# Nanobody variants against a PTS sugar transporter subunit IIB

Target, PTS sugar transporter subunit IIB from Bacillales: MKLLLVCSAGMSTSILVNKMQQAAAENDVTAEIHAIAESDLQQHVEGSDVVLIGPQIRYLEKNIRQTVEPFGVKCDVMDQSAFGMMRGDQILEQARQLMK

Starting binder, a 122-residue nanobody (VHH): QVQLQESGGGLVQAGGSLRLSCAASGNISNIFLEGWYRQAPGKERELVAGIFSNGTTLYADSVKGRFTISRDNAKNTVYLQMNSLKPEDTAVYYCAVIIDDDDDSGGDGLYWGQGTQVTVSS

Computed backbone of the complex, before any changes:
């Protein structure tokens, strides 16, 4: 699974990506996880399976969905409770449920 | 090293209001979310409200329309105005911050205050 986390420009979610990678390893899930800025989405969306939108940029949800739809990429906004608790395992599971 | 000082908790009648305050000090330059969380007896800690550095806000569905989070940047203080309080809002309320920190200090990115009790009587 190739997963893009779309965040604010100039912000890093490296701690969240690390927690999600740890959850993937602990559960034997094959996942390629990248955090990118919304401005870079067009360059990375092709070949991705899932895009999760950061809650801090939820106001861009419509634009992001329009960008990813032509590529058949699954898209959702990150669960705000899981994000607020930095639950990388729950955010990874949200992405996996979108693939089903 | 972030220091969080919570205040404003207490006992209030159902339908009443309280205002919680959280003053942050120390190394606060990398905070990207400041929030209020709560833990009722026998329950897990949950996000109540948060405010991002870009001003975007989050609210749990159970508090939307009743609680308002706001920020005073001059005081490095975040407030939670709690209106129309219900007995179900009874919990210890924690201020917390999420810091985007790449250093290998072993943190989970969340830094917690000491908690303040809110009790809503019927």
């Amino acid at each position: 699974m190739k997963l893009l986390l779309v965040c604010s420009a100039g912000m890093s979610t490296s701690i969240l990506v690390n927690k999600m990678q740890q959850a993937a390893a602990e559960n034997d899930v094959t996942a390629e996880i990248h955090a990118i800025a919304e401005s870079d989405l067009q360059q990375h969306v092709e070949g991705s399976d899932v895009v999760l939108i950061g809650p801090q940029i939820r106001y861009l949800e419509k634009n992001i969905r329009q960008t990813v739809e032509p590529f058949g990429v699954k898209c959702d906004v990150m669960d705000q409770s899981a994000f607020g608790m930095m639950r990388g395992d729950q955010i990874l599971e949200q992405a996996r449920q979108l693939m089903k | 090293q972030v220091q969080l000082q919570e205040s404003g908790g207490g006992l209030v009648q159902a339908g009443g209001s309280l205002r919680l305050s959280c003053a942050a000090s120390g190394n606060i330059s990398n905070i990207f979310l400041e929030g209020w969380y709560r833990q009722a007896p026998g329950k897990e800690r949950e996000l109540v409200a948060g405010i991002f550095s870009n001003g975007t806000t989050l609210y749990a569905d159970s508090v939307k329309g009743r609680f308002t989070i706001s920020r005073d940047n001059a005081k490095n203080t975040v407030y939670l105005q709690m209106n129309s309080l219900k007995p179900e809002d009874t919990a210890v309320y924690y201020c917390a911050v999420i810091i985007d920190d790449d250093d290998d200090s072993g943190g989970d990115g969340l830094y917690w205050g000491q908690g303040t009790q809110v009790t809503v009587s019927s």

The site on the target combines loop residues (Met11, Ser12, Thr13, Pro55, Gln56, Met86) with helical ones, including Ser14, Ile15, Gln80, Phe83, Gly84 and Met85. In the starting complex, the nanobody's CDR1 lies against target Met11 and Phe83, and CDR2 covers Pro55, Gln56 and Gln80. CDR3 reaches target Ser12 and joins framework Tyr37 and Trp112 in covering the stretch from Gly84 to Met86.

All structures and outcomes here are computed predictions, and none has been tested by experiment. Residues are numbered sequentially along each chain, without an antibody numbering scheme. Every change is in the binder, and each variant is compared with the parent sequence, meaning the best design up to that point.

## CDR2 and the middle of CDR3

S53P scores above the starting sequence. Binder Ser53, in CDR2, has no steady contact with the target, whereas Pro53 packs against target Met11. The proline ring offers a nonpolar surface that suits methionine, and it also restricts the backbone, so both packing and a stiffer loop may contribute. This variant becomes the parent sequence.

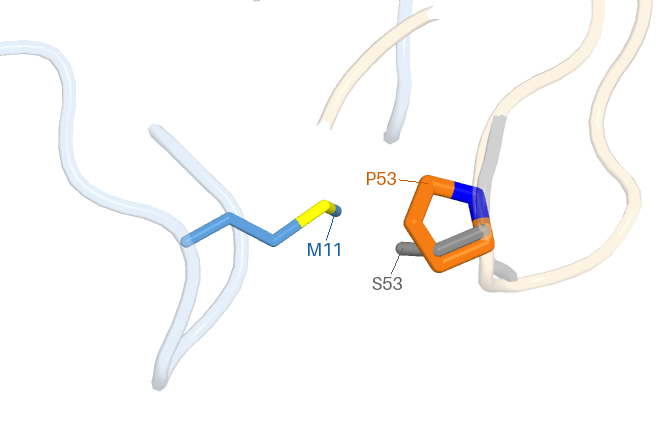
S53P beside target Met11, with the old side chain in gray, the new one in orange and target residues in blue. Here and below, any dashes link polar atoms that lie close in one sampled model; the text goes by what most predictions agree on, which may be fewer bonds.

With D103S, the score is essentially unchanged. Neither aspartate nor serine at this CDR3 position makes a lasting contact with the target, which probably explains why removing the charge matters so little. The parent sequence keeps Asp103.

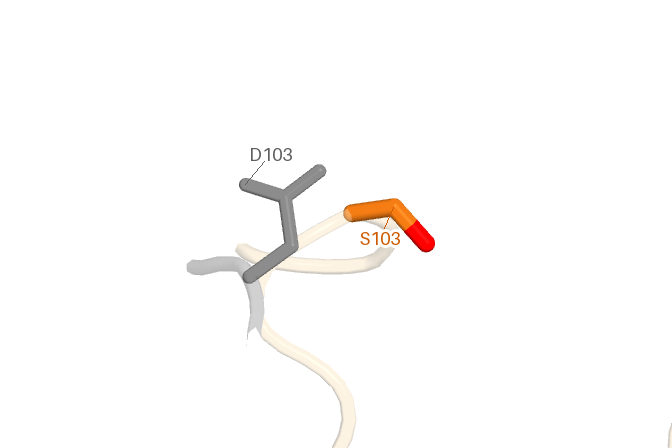
D103S, with no target residue close enough to be drawn.

L58Y is far inferior by the score. In the parent sequence, Leu58 of CDR2 packs against target Pro55 and Gln80. With tyrosine there, the binder can no longer be placed reliably on the target. A likely reading is that the longer, rigid ring does not fit the space that leucine occupies. Leu58 stays.

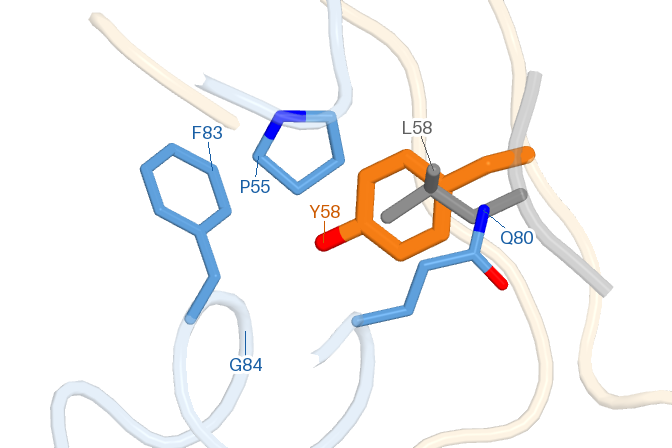
L58Y with target Pro55, Gln80, Phe83 and Gly84.

Y59E+D100G+G109L falls far below the parent sequence in score. Binder Tyr59 in CDR2 hydrogen-bonds through its backbone to target Gln80, but Glu59 only grazes that residue. In CDR3, Asp100 hydrogen-bonds to target Ser12 and packs against it, while Gly100, lacking a side chain, hardly reaches it. Leu109 makes no steady contact where glycine brushed target Ile15, and neighbouring binder Leu110 loses its packing on target Met85 and Met86. The interface loosens in several places, and the loss cannot be assigned to any one change. All three are discarded.

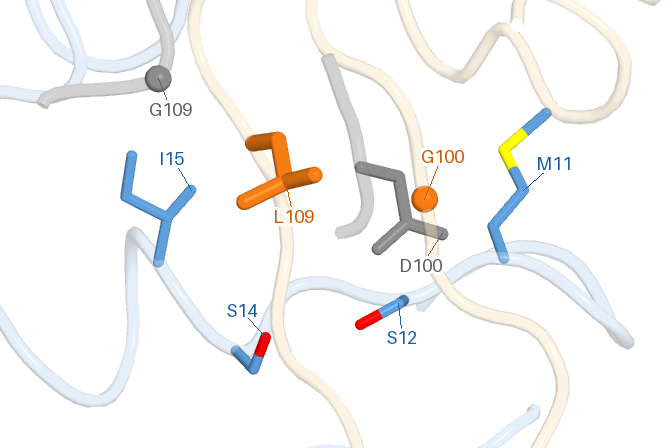
D100G and G109L with target Met11, Ser12, Ser14 and Ile15.

## The CDR3 edge and the contacts at target Gln56

D108Y scores far below the parent sequence. Binder Asp108 in CDR3 only skims target Ile15, Lys19 and Met86, yet the tyrosine variant has no dependable bound position. Such light contacts do not readily explain so large a drop. The aspartate may complement the positive charge of target Lys19, or a bulky ring may disturb the shape of CDR3. Asp108 is retained.

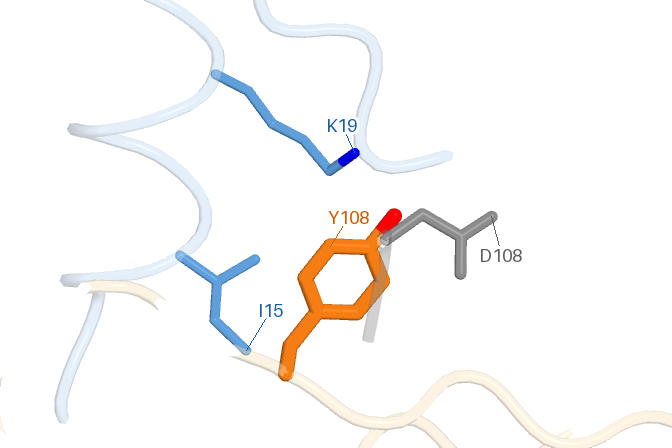
D108Y, laid onto the pose of the parent sequence, with target Ile15 and Lys19.

For F52S+N54F+D100N, the score is far below that of the parent sequence. Binder Phe52 normally packs against target Pro55, Gln56 and Phe83, Asn54 hydrogen-bonds to the backbone of target Gln56, and Asp100 bonds to target Ser12. The variant removes an aromatic ring from the first position, a polar amide from the second and a negative charge from the third. No convincing placement of the binder emerges. Any of these losses could be responsible, and the set is dropped.

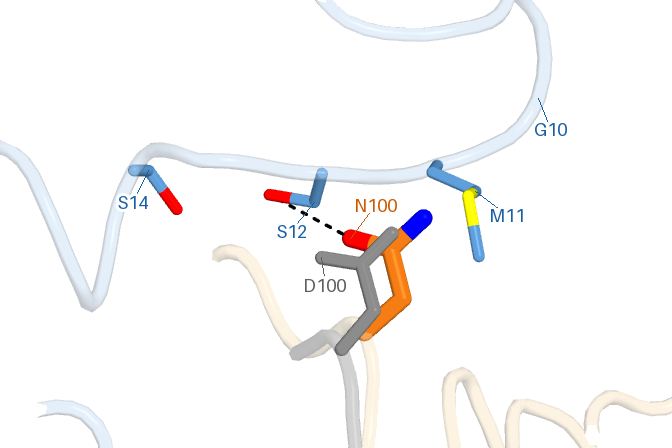
D100N with target Gly10, Met11, Ser12 and Ser14.

E34M+T56S is inferior to the parent sequence by the score. Binder position 34 in CDR1 has no steady target contact as either glutamate or methionine. In CDR2, Ser56 keeps the hydroxyl of Thr56, and with it the hydrogen bond to the backbone of target Gln56, and it still packs on that residue. Farther away, binder Leu110 loses contact with target Met86. The contacts at the changed positions do not explain the decline, and neither change is kept.

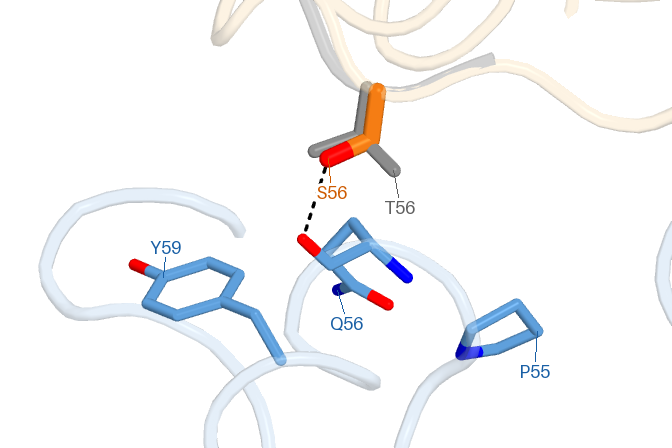
T56S with target Pro55, Gln56 and Tyr59.

## CDR1 and target Phe83

F32Y scores about level with the parent sequence. Binder Phe32 in CDR1 packs on target Met11 and Phe83. Tyr32 still packs on Phe83, exchanges Met11 for Met86 and gains a hydrogen bond to the Phe83 backbone. Elsewhere, binder Asn54 picks up target Met11, Asp100 packs on target Ser14, and Asp102 hydrogen-bonds to that serine. Against this, binder Leu110 comes away from target Met85 and Met86. The gains and losses appear to cancel, so a new hydrogen bond need not improve a design. The parent sequence is unchanged.

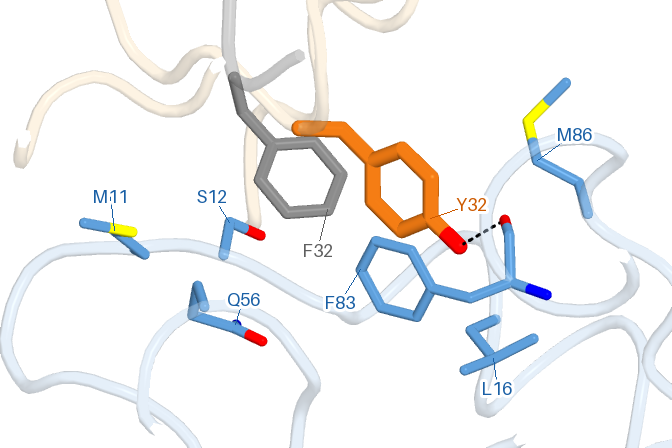
F32Y with target Met11, Ser12, Gln56, Phe83 and Met86.

F32V+Y59Q is superior by the score. The smaller Val32 keeps the packing on target Phe83 and gives up Met11, the residue that binder Pro53 also covers. Binder Gln59 preserves the backbone hydrogen bond to target Gln80, and Ile98 in CDR3 gains packing on target Gly84. A compact side chain at position 32 may let the binder settle more closely, although its effect cannot be separated from that of Y59Q. Both changes join S53P in the new parent sequence.

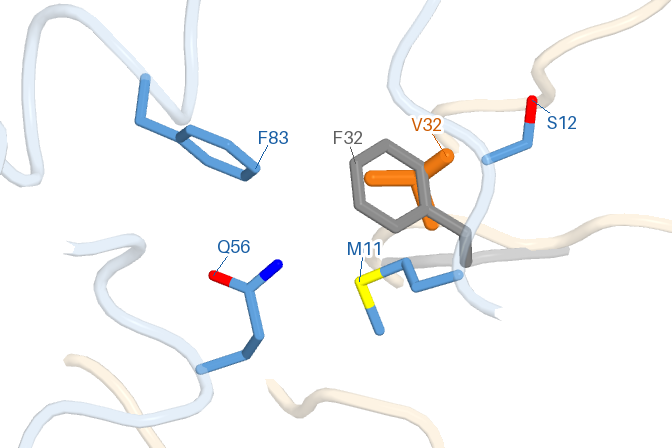
F32V with target Met11, Ser12, Gln56 and Phe83.

L33Y+L58V+L110F scores below this new parent sequence. Locally, the changes look favorable or harmless. In CDR1, Tyr33 packs on target Phe83 and Gly84, where Leu33 only brushed Gly84. Val58 keeps leucine's contact with target Gln80, and Phe110 in CDR3 covers target Met85 and Met86, where Leu110 in this parent reaches only Met85. However, binder Val32 loses target Phe83, Ile98 loses Gly84, and Gln59 loses its backbone bond to Gln80. The new side chains may make their contacts by displacing existing ones. The variant is set aside.

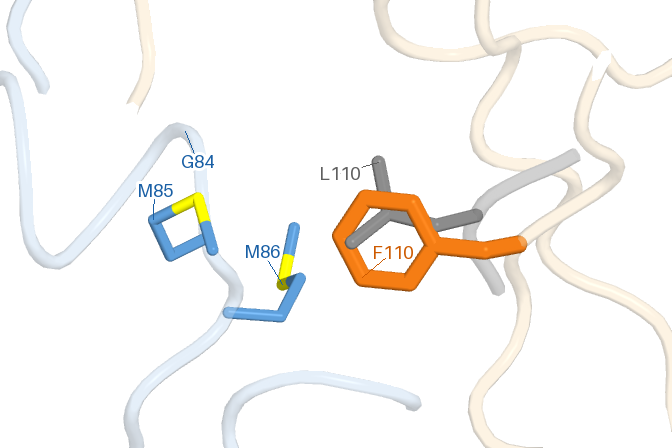
L110F with target Gly84, Met85 and Met86.

## The target segment from Ser12 to Ile15

V32I+L58S+D100R is far inferior by the score. In the current parent sequence, binder Asp100 hydrogen-bonds to target Ser12 and Ser14 and to the backbone of Thr13, Ser14 and Ile15, while packing on Ser12 and Ile15. Hydroxyls and backbone NH groups like these suit a small, negatively charged acceptor, and arginine is a long, positively charged donor. The variant also enlarges binder Val32, which rests on target Phe83, and replaces the nonpolar Leu58 at target Gln80 with serine. Its bound position is too uncertain for contacts to be read. D100R is a plausible cause, but it is not isolated here, and nothing is carried forward.

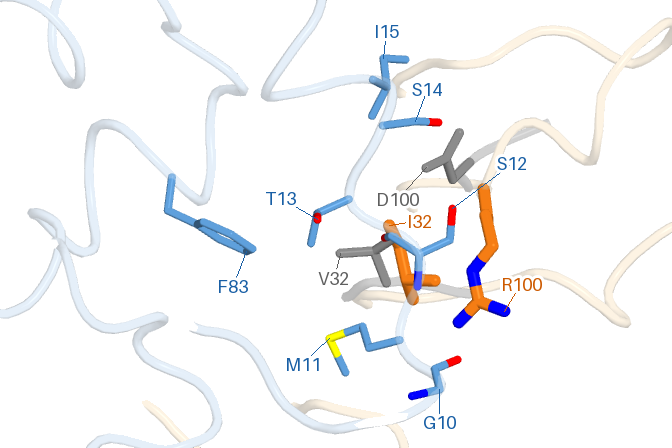
D100R and V32I, laid onto the pose of the parent sequence, with target Gly10 through Ile15 and Phe83.

V32F+N54G+D100E also scores far below the parent sequence. Binder Phe32 again packs on target Met11 and Phe83, and framework Trp112 gains contact with target Met85. Glu100 keeps the negative charge, but it only packs against target Met11 and Ser12, without the hydrogen bonds of aspartate. This suggests that side-chain length matters here as well as charge. In CDR2, Gly54 loses the bond that Asn54 made to the backbone of target Gln56, and binder Thr56 loses its own. The added packing apparently cannot replace the lost polar contacts, and the parent sequence stands.

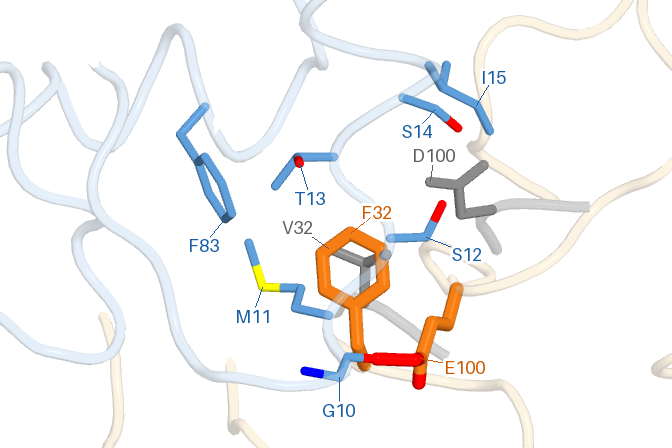
D100E and V32F with target Gly10 through Ile15 and Phe83.

G107E leaves the score about where it was. Glycine and glutamate at this CDR3 position both make only glancing contact with target Ile15 and Lys19. An acid near a lysine could form a salt bridge, but none appears in the model. Gly107 remains.

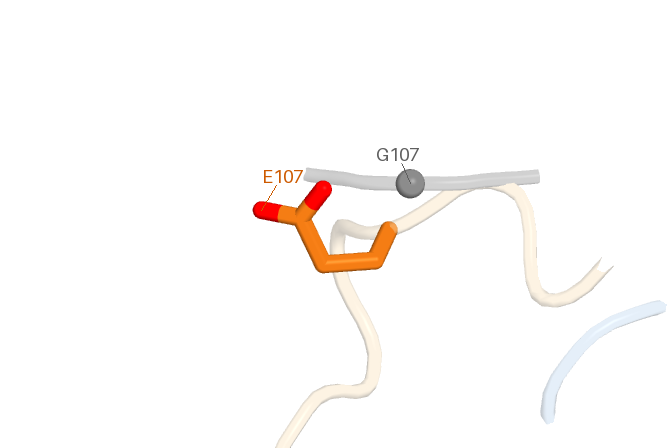
G107E, for which no target residue lies near enough to be drawn.

## CDR3 over target Met85 and Met86, and the CDR2 face

Q59L+D102I+L110F scores above the parent sequence. Binder Leu59 maintains the backbone hydrogen bond to target Gln80. In CDR3, Ile102 just reaches target Ser14, where Asp102 had no steady contact. Phe110 extends leucine's packing on target Met85 to include Met86, while binder Ile98 loses its contact with Gly84. An aromatic ring suits the flexible, sulfur-containing side chains of methionine, so Phe110 is a plausible contributor. Still, L110F also appears in the lower-scoring L33Y+L58V+L110F and is never tested alone. All three changes enter the parent sequence.

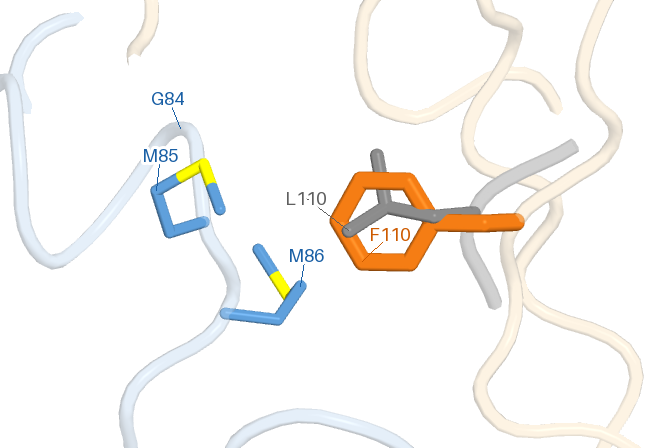
L110F beside target Gly84, Met85 and Met86.

I99M makes no appreciable difference to the score. Binder Ile99 in CDR3 is only in marginal contact with target Ile15, and the longer, more flexible methionine gains no firmer hold. The parent sequence keeps isoleucine.

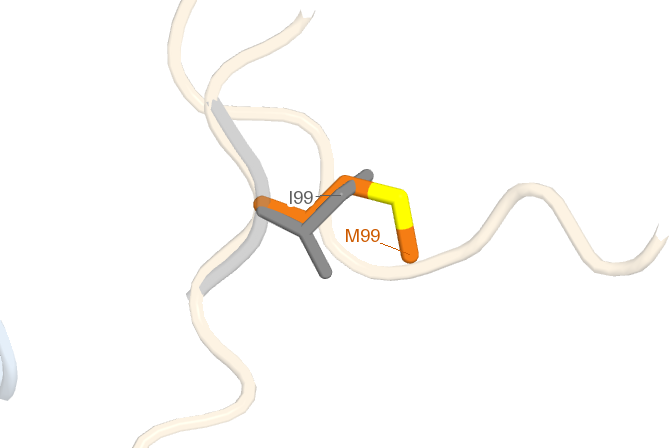
I99M, with no target residue within drawing range.

By the score, F52L is far inferior to the parent sequence. The ring of binder Phe52 spans target Pro55, Gln56 and Phe83, and with leucine in its place the binder has no reliable position on the target. Since leucine is also nonpolar, hydrophobicity alone seems insufficient. The broad, flat ring is probably what suits the target's proline and phenylalanine, a reading consistent with the earlier variant containing F52S. Phe52 stays.

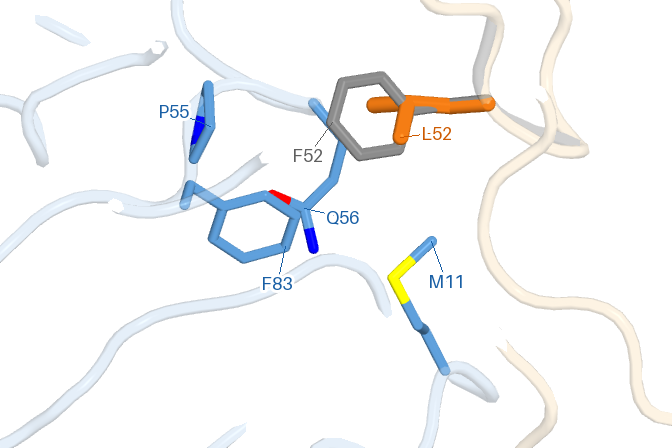
F52L, laid onto the pose of the parent sequence, with target Met11, Pro55, Gln56 and Phe83.

N54R+G109S+F110W scores far below the parent sequence. Binder Arg54 makes no steady contact, giving up the hydrogen bond from Asn54 to the backbone of target Gln56. Ser109 packs on target Ile15, which glycine only brushed, and Trp110 covers target Met85 and Met86 as phenylalanine does. Meanwhile, binder Asp100 loses its bonds to the backbone of target Ser14 and Ile15, along with its packing on Ser14. The larger CDR3 side chains may shift that loop, but the loss at position 54 could matter as much. None of the changes is adopted.

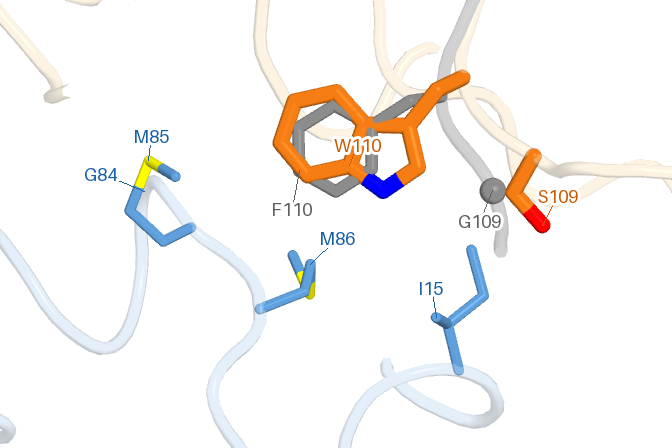
F110W and G109S with target Ile15, Gly84, Met85 and Met86.

L59T is on a par with the parent sequence by the score. Binder Thr59 makes the same hydrogen bond to target Gln80 as Leu59, as expected for a bond formed by the backbone. Binder Leu58 gains packing on target Pro55, Ile102 packs on target Ser14, and the backbone of Asp108 bonds to target Lys19, yet these additions bring no clear benefit. Leu59 is kept.

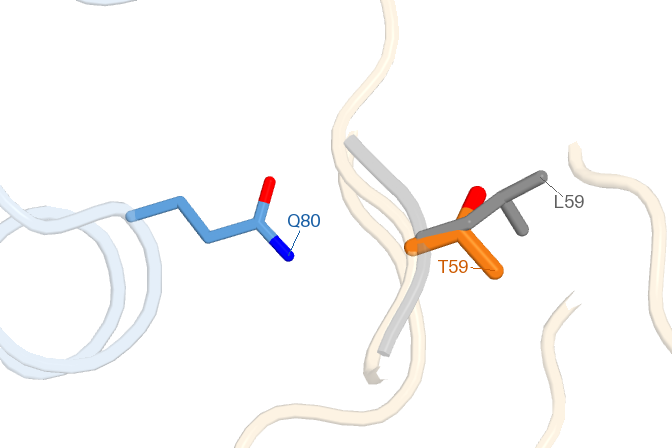
L59T with target Gln80.

## The resulting complex

The best design overall is the Q59L+D102I+L110F variant, which differs from the start by F32V+S53P+Y59L+D102I+L110F. It scores far above the starting sequence, and its interface is predicted with confidence.

Final binder sequence: QVQLQESGGGLVQAGGSLRLSCAASGNISNIVLEGWYRQAPGKERELVAGIFPNGTTLLADSVKGRFTISRDNAKNTVYLQMNSLKPEDTAVYYCAVIIDDIDDSGGDGFYWGQGTQVTVSS

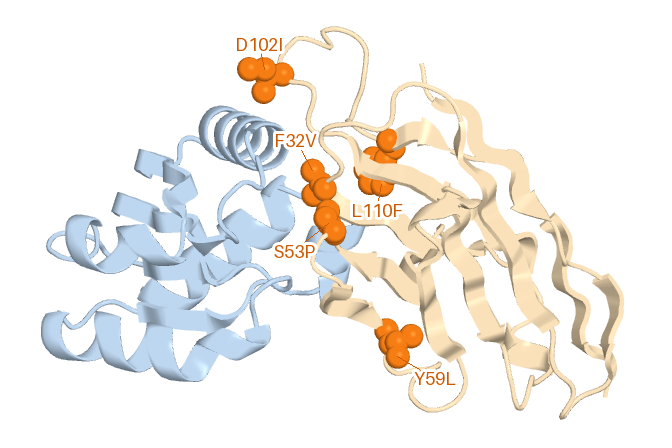
The whole final complex, with the target in pale blue, the binder in pale orange and the side chains that differ from the start as orange spheres.

## What the predictions favor at this site

The predictions favor a CDR2 that fits closely around target Pro55, Gln56 and Gln80. Binder position 52 calls for an aromatic ring, with phenylalanine far ahead of leucine, while position 58 suits leucine far better than tyrosine. Proline at binder position 53, against target Met11, is the only improvement traced to a single change. The small polar side chains of binder Asn54 and Thr56 bond to the backbone of target Gln56, and every variant that replaces either one scores lower, though always alongside other changes.

At the target segment from Ser12 to Ile15, the favored partner is the short, acidic binder Asp100. Variants with glycine, asparagine, arginine or glutamate there all score far lower, again in combination with other changes.

Target Phe83 through Met86 is covered mainly by nonpolar side chains. Binder Val32 meets Phe83, Ile98 meets Met86, and Phe110 lies across both methionines. Framework Tyr37 packs on target Gly84 and Met85 and bonds to the Gly84 backbone. Val32 and Phe110 are supported only as parts of combinations, and Tyr37 and Ile98 are never varied.

Binder position 59 is more permissive, since tyrosine, glutamine, leucine and threonine all keep the backbone bond to target Gln80, although the glutamate variant loses it. Positions 99, 103 and 107 tolerate the changes tried, without gain. The predictions argue against tyrosine at binder position 108, despite that position's light contacts, and against new packing that comes at the cost of the hydrogen bonds to target Gln56, Gln80 and the Ser12 to Ile15 segment.